Designing an antibody against a Drexlerviridae tail assembly chaperone

The target is a tail assembly chaperone from Drexlerviridae, possibly a single domain of it: MSKKFKITLGRLPDFKLPVSMTLQNGETGDMCFTVRHLKASELQEMMQQEKPVSDVEFIKTIASGWDLEEEFNDENIAELLSLFPMAAASMMEAYTAAMIGARAKN

The starting antibody Fv, numbered sequentially along each chain: VH: EVQLVESGGGLVQPGGSLRLSCAASGFTVSMLSDHWVRQAPGKGLEWVASIRPSLGSTYYADSVKGRFTISADTSKNTAYLQMNSLRAEDTAVYYCARLYKIIPFSKLYWGQGTLVTVSS VL: DIQMTQSPSSLSASVGDRVTITCRASQSISNLLAWYQQKPGKAPKLLIYSTTSLQSGVPSRFSGSRSGTDFTLTISSLQPEDFATYYCQQSNSDSLTFGQGTKVEIK

Folding the sequences together gives this model.
């Protein structure tokens, strides 16, 4: 059994988010982001924008780091997206599942 | 301002084909699912097709299944609707739309529409 | 597909009236419902997303609410520019479905 997190009011701790990436040959690779536990008001602020946020802006809003060798910064996020155009979409799906508590309990 | 631009509409005979395009400017579409919605003259809004951004899963209204195919090209920031075996009842303004969905929120961004007329 | 049953199909009201439009979903859609206004010859305009969130630039006389699978758009004091057709739309599923529309006529 995994350890329990004790609920506290305020900002919840950042957490690790595994995300699978698909290569153009159909093979998958994995990476892990360190992501913020955003409040509903913070997500609504992003949604209130007249334009959807870019993939880079989405990744920077949600994540504070990753497990890649490269530094977590704008240039390397853009490089990730050039290699894996679906990275932000994959991250968004994983983040949504994590935030609604879809993880297996057992 | 969101810039979704549909193209490829026009006049076509019954049984014919058209391919609609929906180009987005200024950002990647990988986070947003792509949708097509149509409105026949004097009628309401009718959902037509959807494609999920990461899995490529597609969904169709019963009225178009087997005849229409939705697709997306992430590198061109563009979605497509291939319409085959067109019928008179397919006459409508076709809107592309993009859905930004982050629970508990979702928001749909619309293009301006392109007219498809299916007539002898 | 999730069916959206919208009522009434049309209504007439005077400037200043409170107007209420209802959509019922055939199953739970959480709060993932939007309301649109459409004027003749124009694309739909987003009024409210996620049941209650007012889109930027939309007057505060527009509001949305939910009770179970019943969703309501309210215009607290109808204005002449509110003559239009209104649609609800769910985004809980990947099959985005719309209500049939409500035409609001100003007396």
């Amino acid at each position: 059994m995994s350890k329990k997190f004790k609920i506290t009011l305020g900002r919840l701790p950042d957490f690790k988010l595994p995300v699978s990436m698909t290569l153009q040959n159909g093979e998958t690779g994995d990476m892990c982001f360190t992501v913020r536990h955003l409040k509903a008001s913070e997500l609504q602020e992003m949604m209130q924008q007249e334009k959807p946020v870019s993939d880079v802006e989405f990744i920077k809003t949600i994540a504070s780091g990753w497990d890649l060798e490269e530094e977590f910064n704008d240039e390397n996020i853009a490089e990730l997206l050039s290699l894996f155009p679906m990275a932000a979409a994959s991250m968004m799906e994983a983040y949504t599942a994590a935030m609604i508590g879809a993880r297996a309990k057992n | 301002e969101v810039q979704l631009v549909e193209s490829g509409g026009g006049l076509v005979q019954p049984g014919g084909s058209l391919r609609l395009s929906c180009a987005a400017s200024g950002f990647t579409v990988s986070m947003l699912s792509d949708h097509w919605v149509r409105q026949a003259p004097g009628k309401g809004l009718e959902w037509v097709a959807s494609i999920r951004p990461s899995l490529g899963s597609t969904y169709y209204a019963d009225s178009v299944k087997g005849r229409f195919t939705i697709s997306a090209d992430t590198s061109k920031n563009t979605a497509y609707l291939q319409m085959n075996s067109l019928r008179a009842e397919d006459t409508a303004v076709y809107y592309c739309a993009r859905l930004y969905k982050i629970i508990p929120f979702s928001k749909l961004y619309w293009g301006q529409g392109t007219l498809v007329t299916v007539s002898s | 597909d999730i069916q959206m049953t919208q009522s009434p199909s049309s209504l007439s009201a005077s400037v200043g009236d409170r107007v209420t439009i209802t959509c019922r979903a055939s199953q739970s859609i959480s709060n993932l419902l939007a309301w649109y206004q459409q004027k003749p010859g124009k694309a739909p305009k987003l009024l409210i997303y996620s049941t209650t969130s007012l889109q930027s630039g939309v007057p505060s006389r527009f509001s949305g609410s939910r009770s179970g699978t019943d969703f309501t758009l309210t215009i607290s004091s109808l204005q002449p520019e509110d003559f239009a057709t209104y649609y609800c739309q769910q985004s809980n599923s990947d099959s985005l479905t719309f209500g049939q529309g409500t035409k609001v006529e100003i007396k």

All structures and outcomes here are computed by a prediction model, not measured, and real binding may differ.

1. We make heavy-chain T28D, V29T and S33T in CDR-H1, and P104L in CDR-H3. T28 grazes target D55, and the other three have no lasting contact. What do these substitutions do to predicted binding? Result: They enhance it, and this design becomes the reference on which we build. D28 forms a salt bridge with target K51, rests against target S54 and makes a backbone hydrogen bond with target D55. T29 lies against target P52 and hydrogen-bonds to D55, while the heavy-chain G26 backbone now bonds to K51. T33 stays out of contact, and L104 only brushes target R103. An acid and a hydroxyl plausibly suit this charged stretch of the target, though no single substitution can take the credit.

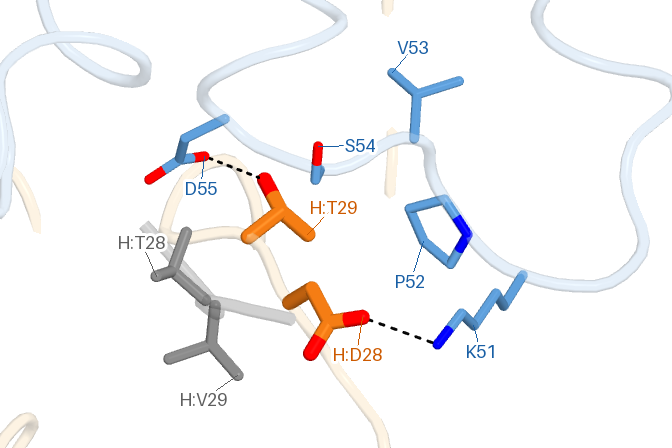
Heavy-chain T28D and V29T beside target K51 to D55, with old side chains gray, new ones orange and target residues blue. Throughout, dashed lines are the polar contacts of just the one model drawn; some don't hold up in repeat predictions, and the text doesn't count them.

2. Take heavy-chain S30T, F105Y and K107R. S30 hydrogen-bonds to target D55 and touches M86. F105 lies along the target helix at A40, L43, Q44 and M47, and K107 bonds to the target backbone at M47 and Q49. How would these substitutions change the modelled interaction? Result: They likely wouldn't change it, and the reference stays. T30 and R107 keep their predecessors' hydrogen bonds, and Y105 adds one to the target A40 backbone. Each substitution preserves the side chain's character, which probably explains the tie.

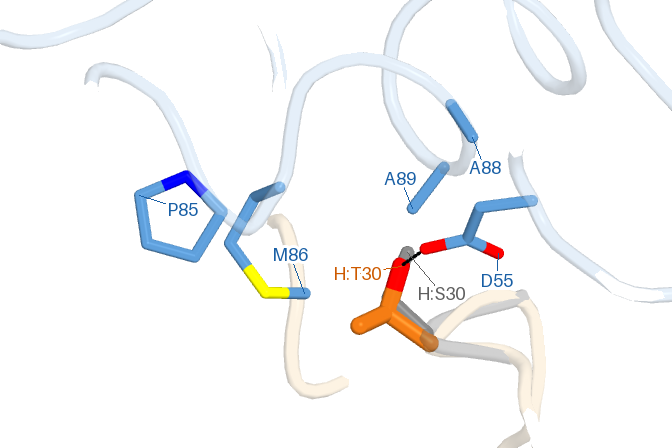
Heavy-chain S30T with target D55, P85, M86, A88 and A89.

3. Consider heavy-chain P53L and L55S in CDR-H2, together with F105Y. P53 just reaches target M86, L55 just reaches target E93, and F105 covers the target helix from A40 to M47. Would we regret ordering this design, judging by predicted binding? Result: Not really; binding is about unchanged, and we keep the reference. L53 remains marginal, S55 makes no contact, and Y105 again bonds to the target A40 backbone. Heavy-chain I102 gains target M46 and M92, while heavy-chain G26 and S54 lose their hydrogen bonds. Positions 53 and 55 seem peripheral, and the other shifts may cancel.

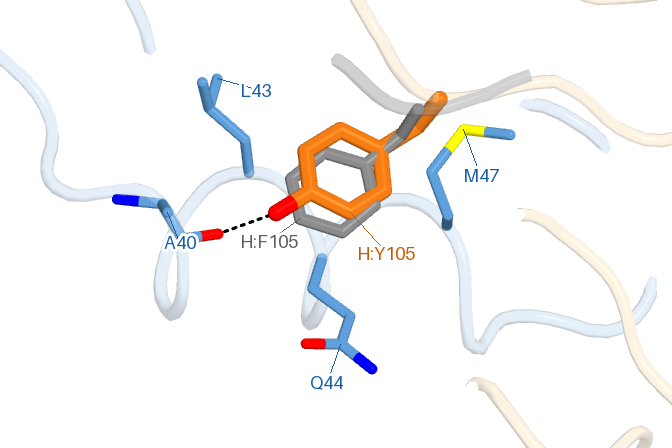
Heavy-chain F105Y with target A40, L43, Q44 and M47.

4. We pair heavy-chain K101N with F105Y, both in CDR-H3. K101 has only a glancing contact with target M92, while F105 sits against target A40, L43, Q44 and M47. Is the pair tolerated without loss of predicted affinity? Result: No, much affinity is lost in the model, so the reference stands. The antibody adopts a different pose. N101 bonds to the target V53 backbone and meets target S54, D55 and F58, while Y105 leaves the target. Since F105Y caused no evident harm in trials 2 and 3, suspicion falls on K101N. A residue with little direct contact may still help set the pose.

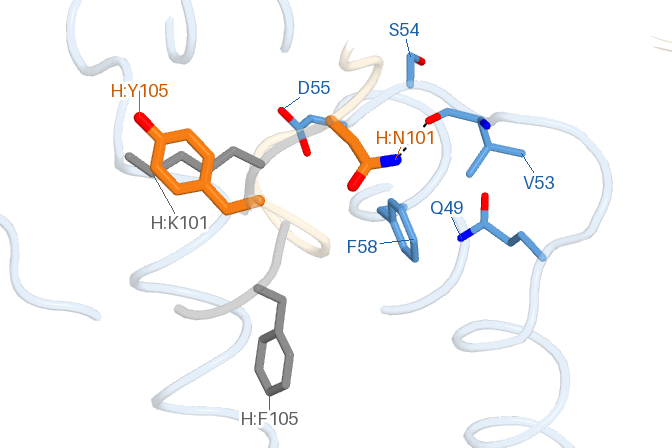
Heavy-chain K101N and F105Y with target Q49, V53, S54, D55 and F58, the old binder laid onto the new pose.

5. Now take heavy-chain L32F, P53I and Y109E, with light-chain S53T. Heavy-chain L32 skims target P52, P53 skims target M86, and Y109 rests on target P52. Light-chain S53 hydrogen-bonds to target Q44. What does this set do to computed binding? Result: It impairs it severely, and we discard the set. F32 meets target P52 and light-chain T53 keeps the bond to Q44, but heavy-chain I53 and E109 touch nothing. Heavy-chain V2, G26 and D28 all lose their interactions with target K51. Aromatic rings sit well against proline, so removing the tyrosine may loosen the hold on this target loop, although the substitutions are not tested separately.

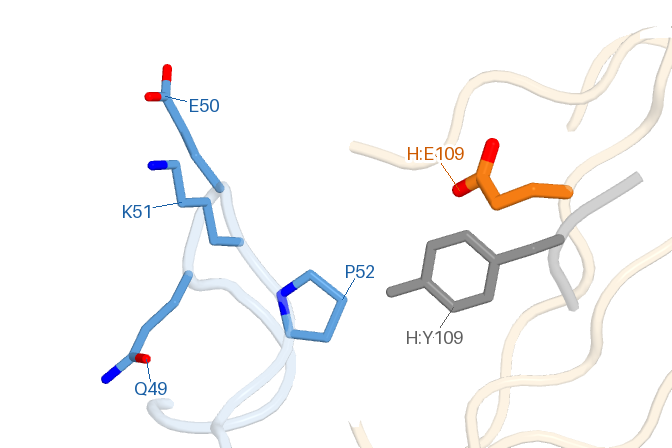
Heavy-chain Y109E with target Q49, E50, K51 and P52.

6. Consider heavy-chain S30K, S54L and F105M. S30 bonds to target D55 through both backbone and side chain and touches M86. S54 bonds to target E93, and F105 lies on the target's A40 to M47 helix. How would the predicted interaction change? Result: It would strengthen, and this design becomes the reference. K30 keeps the backbone bond to target D55 and reaches P85. L54 trades the polar bond for contact with target M86, and M105 retains target L43, Q44 and M47. Heavy-chain I102 gains target M46, though light-chain S53 loses its bond to Q44. Leucine and flexible methionine may fit these largely nonpolar patches better, but the gain belongs to the set.

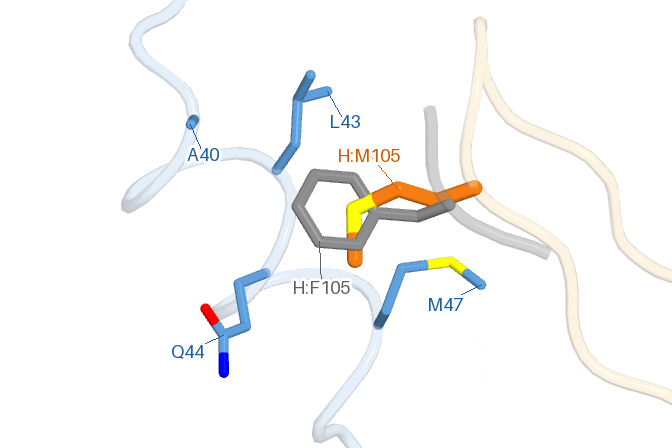
Heavy-chain F105M with target A40, L43, Q44 and M47.

7. We make heavy-chain K30Y and L32R. K30 touches target P85 and bonds through its backbone to target D55, while L32 grazes target P52. Do the predictions give us cause to regret ordering these? Result: Not really; binding is about the same, and the reference is unchanged. Y30 keeps the backbone bond and covers target P85 and M86, while R32 makes no lasting contact. Position 30 probably accepts varied side chains because its constant link is through the backbone. The salt bridge from heavy-chain D28 to target K51 disappears, so it may be dispensable when other contacts compensate.

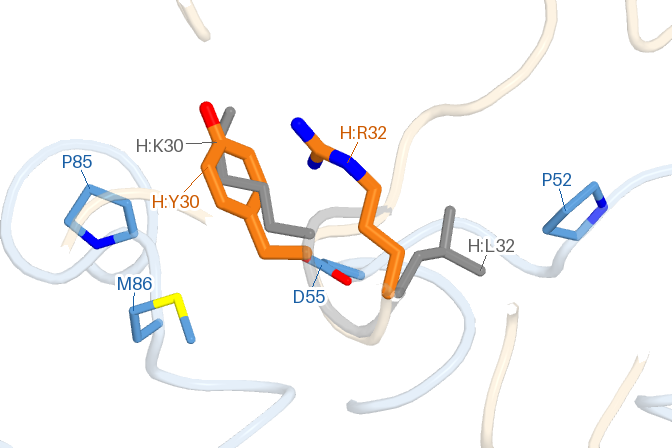
Heavy-chain K30Y and L32R with target P52, D55, P85 and M86.

8. Take heavy-chain G26L, T29I and L104N. The G26 backbone bonds to target K51, T29 touches target P52 and bonds to D55, and L104 has no lasting contact. Are these tolerated without loss of modelled affinity? Result: No, the predicted loss is large, and the reference stays. L26 is out of contact, I29 meets target P52 and S54 but lacks the hydroxyl for D55, and N104 only brushes target L43. Heavy-chain F27 and Y100 let go of P52, and the D28 salt bridge breaks. Glycine may permit a backbone shape that CDR-H1 needs, but we cannot separate that from the loss of the threonine.

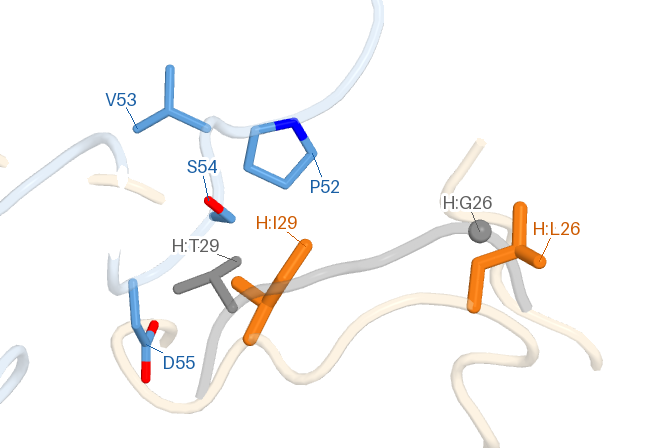
Heavy-chain T29I and G26L with target P52, V53, S54 and D55.

9. Consider heavy-chain D28T, K30S, M31L and M105Y. D28 engages target K51, S54 and D55, and K30 meets target D55 and P85. M31 nestles among target F58, A88, A89 and M92, and M105 lies on target L43, Q44 and M47. What happens to expected binding? Result: It is impaired, and we keep the reference. T28 retains target S54 and D55 but cannot form the salt bridge. L31 has the same partners as the methionine, and S30 and Y105 add hydrogen bonds to target D55 and the A40 backbone, respectively. The missing charge or a poorer fit of branched leucine could be responsible; the contacts do not settle it.

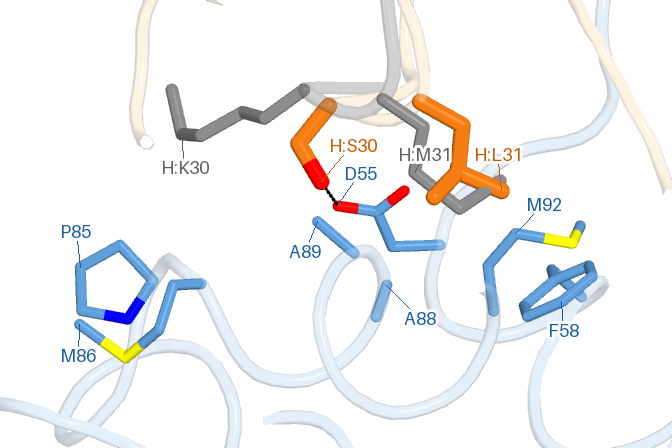
Heavy-chain M31L and K30S with target D55, F58, P85, M86, A88, A89 and M92.

10. We combine heavy-chain D28L, L54S and Y100K with light-chain Y49Q. D28 holds target K51, S54 and D55, L54 touches target M86, and Y100 lies against target M47 and P52. Light-chain Y49, in the framework, also meets target M47 and bonds to Q48. How would this change the computed interaction? Result: It would weaken it greatly, and the reference stands. The model cannot place the antibody reliably, so there are no new contacts to read. Removing both tyrosines around target M47, along with the acid and the leucine, probably takes away too much support at once.

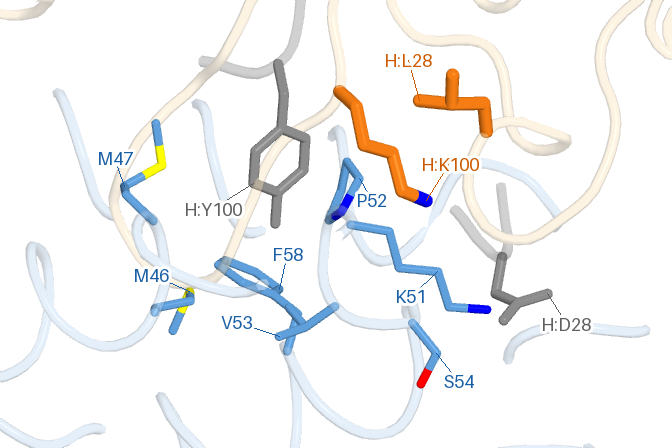
Heavy-chain Y100K and D28L with target M46, M47, K51 to S54 and F58, the variant laid onto the reference's pose.

11. Take heavy-chain I103Y and light-chain S30E. I103, in CDR-H3, touches target L43 and Y95 and bonds through its backbone to T96. Light-chain S30, in CDR-L1, has no lasting contact. Would we regret ordering the pair, as far as predicted binding goes? Result: No, it improves binding, and this design becomes the reference. Y103 spans target L43, T96 and M99. Light-chain S53 regains its bond to target Q44, while light-chain Y49 loses its bond to Q48. E30 stays clear of the target, so a broad ring bridging the target helices is the likelier cause, though an indirect effect of the new charge remains possible.

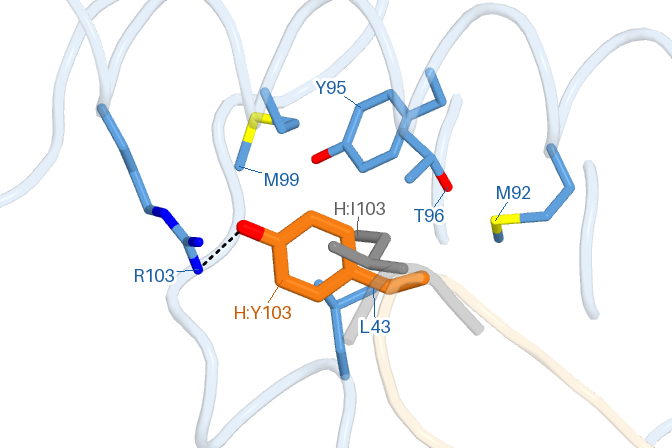
Heavy-chain I103Y with target L43, M92, Y95, T96, M99 and R103.

12. Consider heavy-chain M31Y and Y109R. M31 sits against target F58, A88 and A89, and Y109 against target P52. Are they tolerated without loss of predicted affinity? Result: No, modelled affinity falls sharply, and the reference stays. Y31 only skims target A89 and M92. R109 still touches target P52 and bonds to the backbone of Q49 and E50, but heavy-chain G26 loses target K51 and D28 loses target S54 and D55. The methionine's niche may not accommodate a rigid ring, which would displace CDR-H1. Losing the ring at 109 may also contribute.

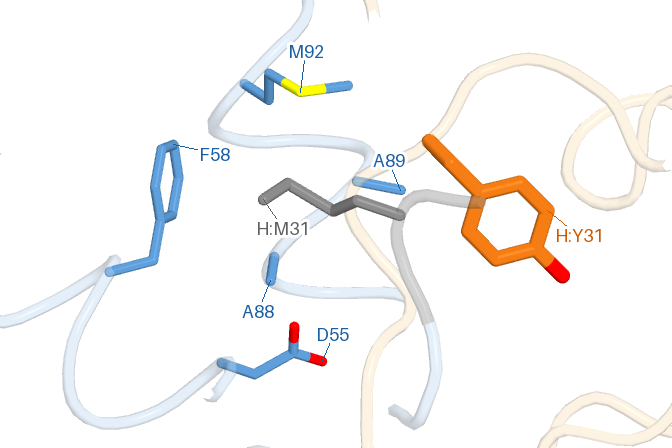
Heavy-chain M31Y with target D55, F58, A88, A89 and M92.

13. We make heavy-chain G26L, L54N, Y103W and Y109Q. G26 bonds to target K51, L54 covers target P85 and M86, Y103 spans target L43, T96 and M99, and Y109 rests on target P52. What do these do to modelled binding? Result: They impair it badly, and we keep the reference. No trustworthy arrangement of the complex emerges. Substitutions at 26 and 109 also appear in earlier large losses, which makes them suspects, but we learn little about tryptophan at 103 by itself.

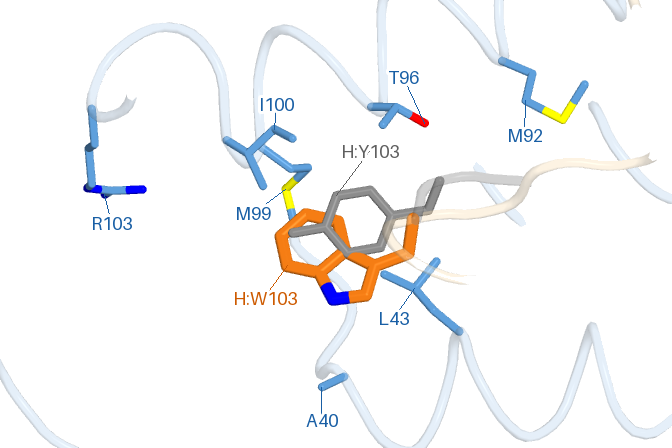
Heavy-chain Y103W with target A40, L43, M92, T96, M99, I100 and R103.

14. Take heavy-chain G26Y, F27L, L32I and Y103G. G26 bonds to target K51, F27 lies against target P52, L32 grazes that proline, and Y103 covers target L43, T96 and M99. How would the expected interaction change? Result: It would be far weaker, and the reference stands. The pose shifts: Y26 takes up target P52, L27 loses contact, I32 meets target M92, and G103 has only a backbone bond to target T96. Heavy-chain D28 leaves target K51 and ends up near the like-charged D55. Disturbing CDR-H1 while stripping a ring from CDR-H3 probably undermines both parts of the interface.

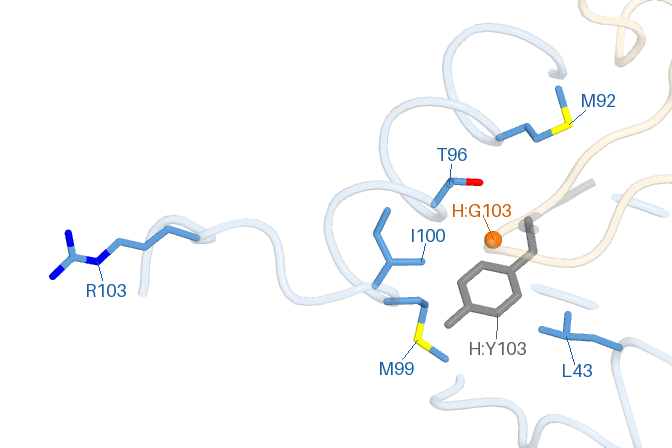
Heavy-chain Y103G with target L43, M92, T96, M99, I100 and R103.

15. Consider heavy-chain K30S, M105Y and K107R. K30 bonds through its backbone to target D55, M105 lies on target L43, Q44 and M47, and K107 touches target M47 and bonds to its backbone. Would we regret this order, going by computed binding? Result: Not really; binding is about level, and the reference stays. S30 adds hydrogen bonds to target D55 and the P85 backbone. Y105 and R107 both give up target M47, and R107 instead bonds to the target Q49 backbone and forms a salt bridge with E50. The polar gains may merely offset the lost packing. Since K30S and M105Y are tolerated here, D28T and M31L become the likelier causes of the loss in trial 9.

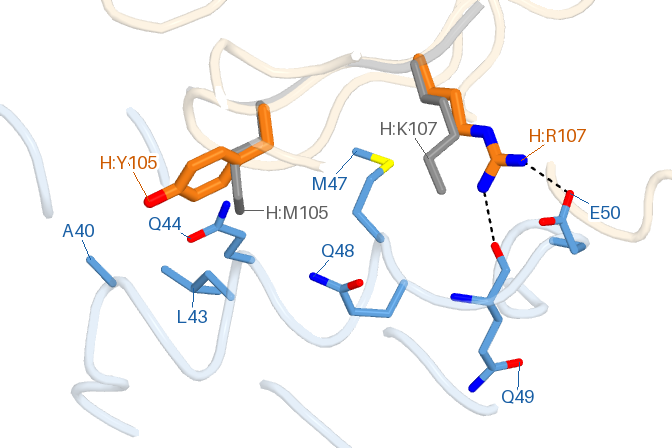
Heavy-chain K107R and M105Y with target A40, L43, Q44 and M47 to E50.

The best design is the reference from trial 11, with a confidently modelled interface and predicted binding far better than at the start. It carries heavy-chain T28D, V29T, S30K, S33T, S54L, I103Y, P104L and F105M, plus light-chain S30E.

Its sequence is: VH: EVQLVESGGGLVQPGGSLRLSCAASGFDTKMLTDHWVRQAPGKGLEWVASIRPLLGSTYYADSVKGRFTISADTSKNTAYLQMNSLRAEDTAVYYCARLYKIYLMSKLYWGQGTLVTVSS VL: DIQMTQSPSSLSASVGDRVTITCRASQSIENLLAWYQQKPGKAPKLLIYSTTSLQSGVPSRFSGSRSGTDFTLTISSLQPEDFATYYCQQSNSDSLTFGQGTKVEIK

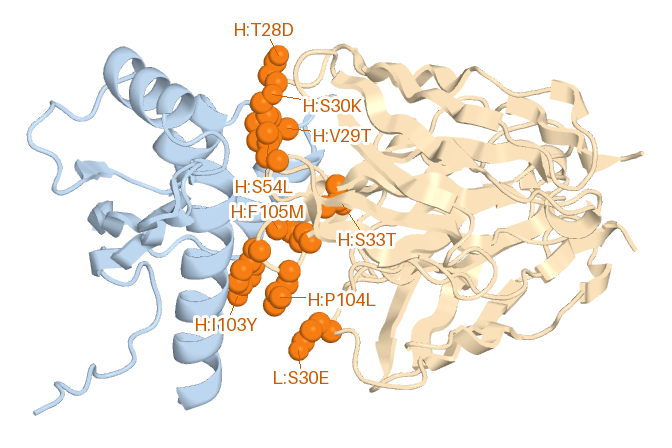
The whole final complex, with the target pale blue, the binder pale orange and the side chains that differ from the start as orange spheres.

What does this target want? Along its K51 to D55 stretch, the predictions favor glycine at heavy-chain 26, an acid at 28 and a hydroxyl at 29, with aromatic rings at 27, 100 and 109 around target P52. On the target's helices they favor nonpolar cover: heavy-chain M31 against F58, A88 and A89, heavy-chain I102 against M46, M47 and M92, and heavy-chain Y103 across L43, T96 and M99. Heavy-chain M105 and light-chain Y49 add to the cover of target M47, and heavy-chain L54 suits target P85 and M86.

The predictions leave room for variety at heavy-chain 30, for methionine or an aromatic at 105, and for either lysine or arginine at 107. They disfavor designs that add bulk at heavy-chain 26, replace M31 or K101, or remove the rings around target P52 and M47, although each of these warnings comes from combined substitutions. Extra hydrogen bonds bring no dependable predicted gain, so preserving the pose and the nonpolar fit comes first.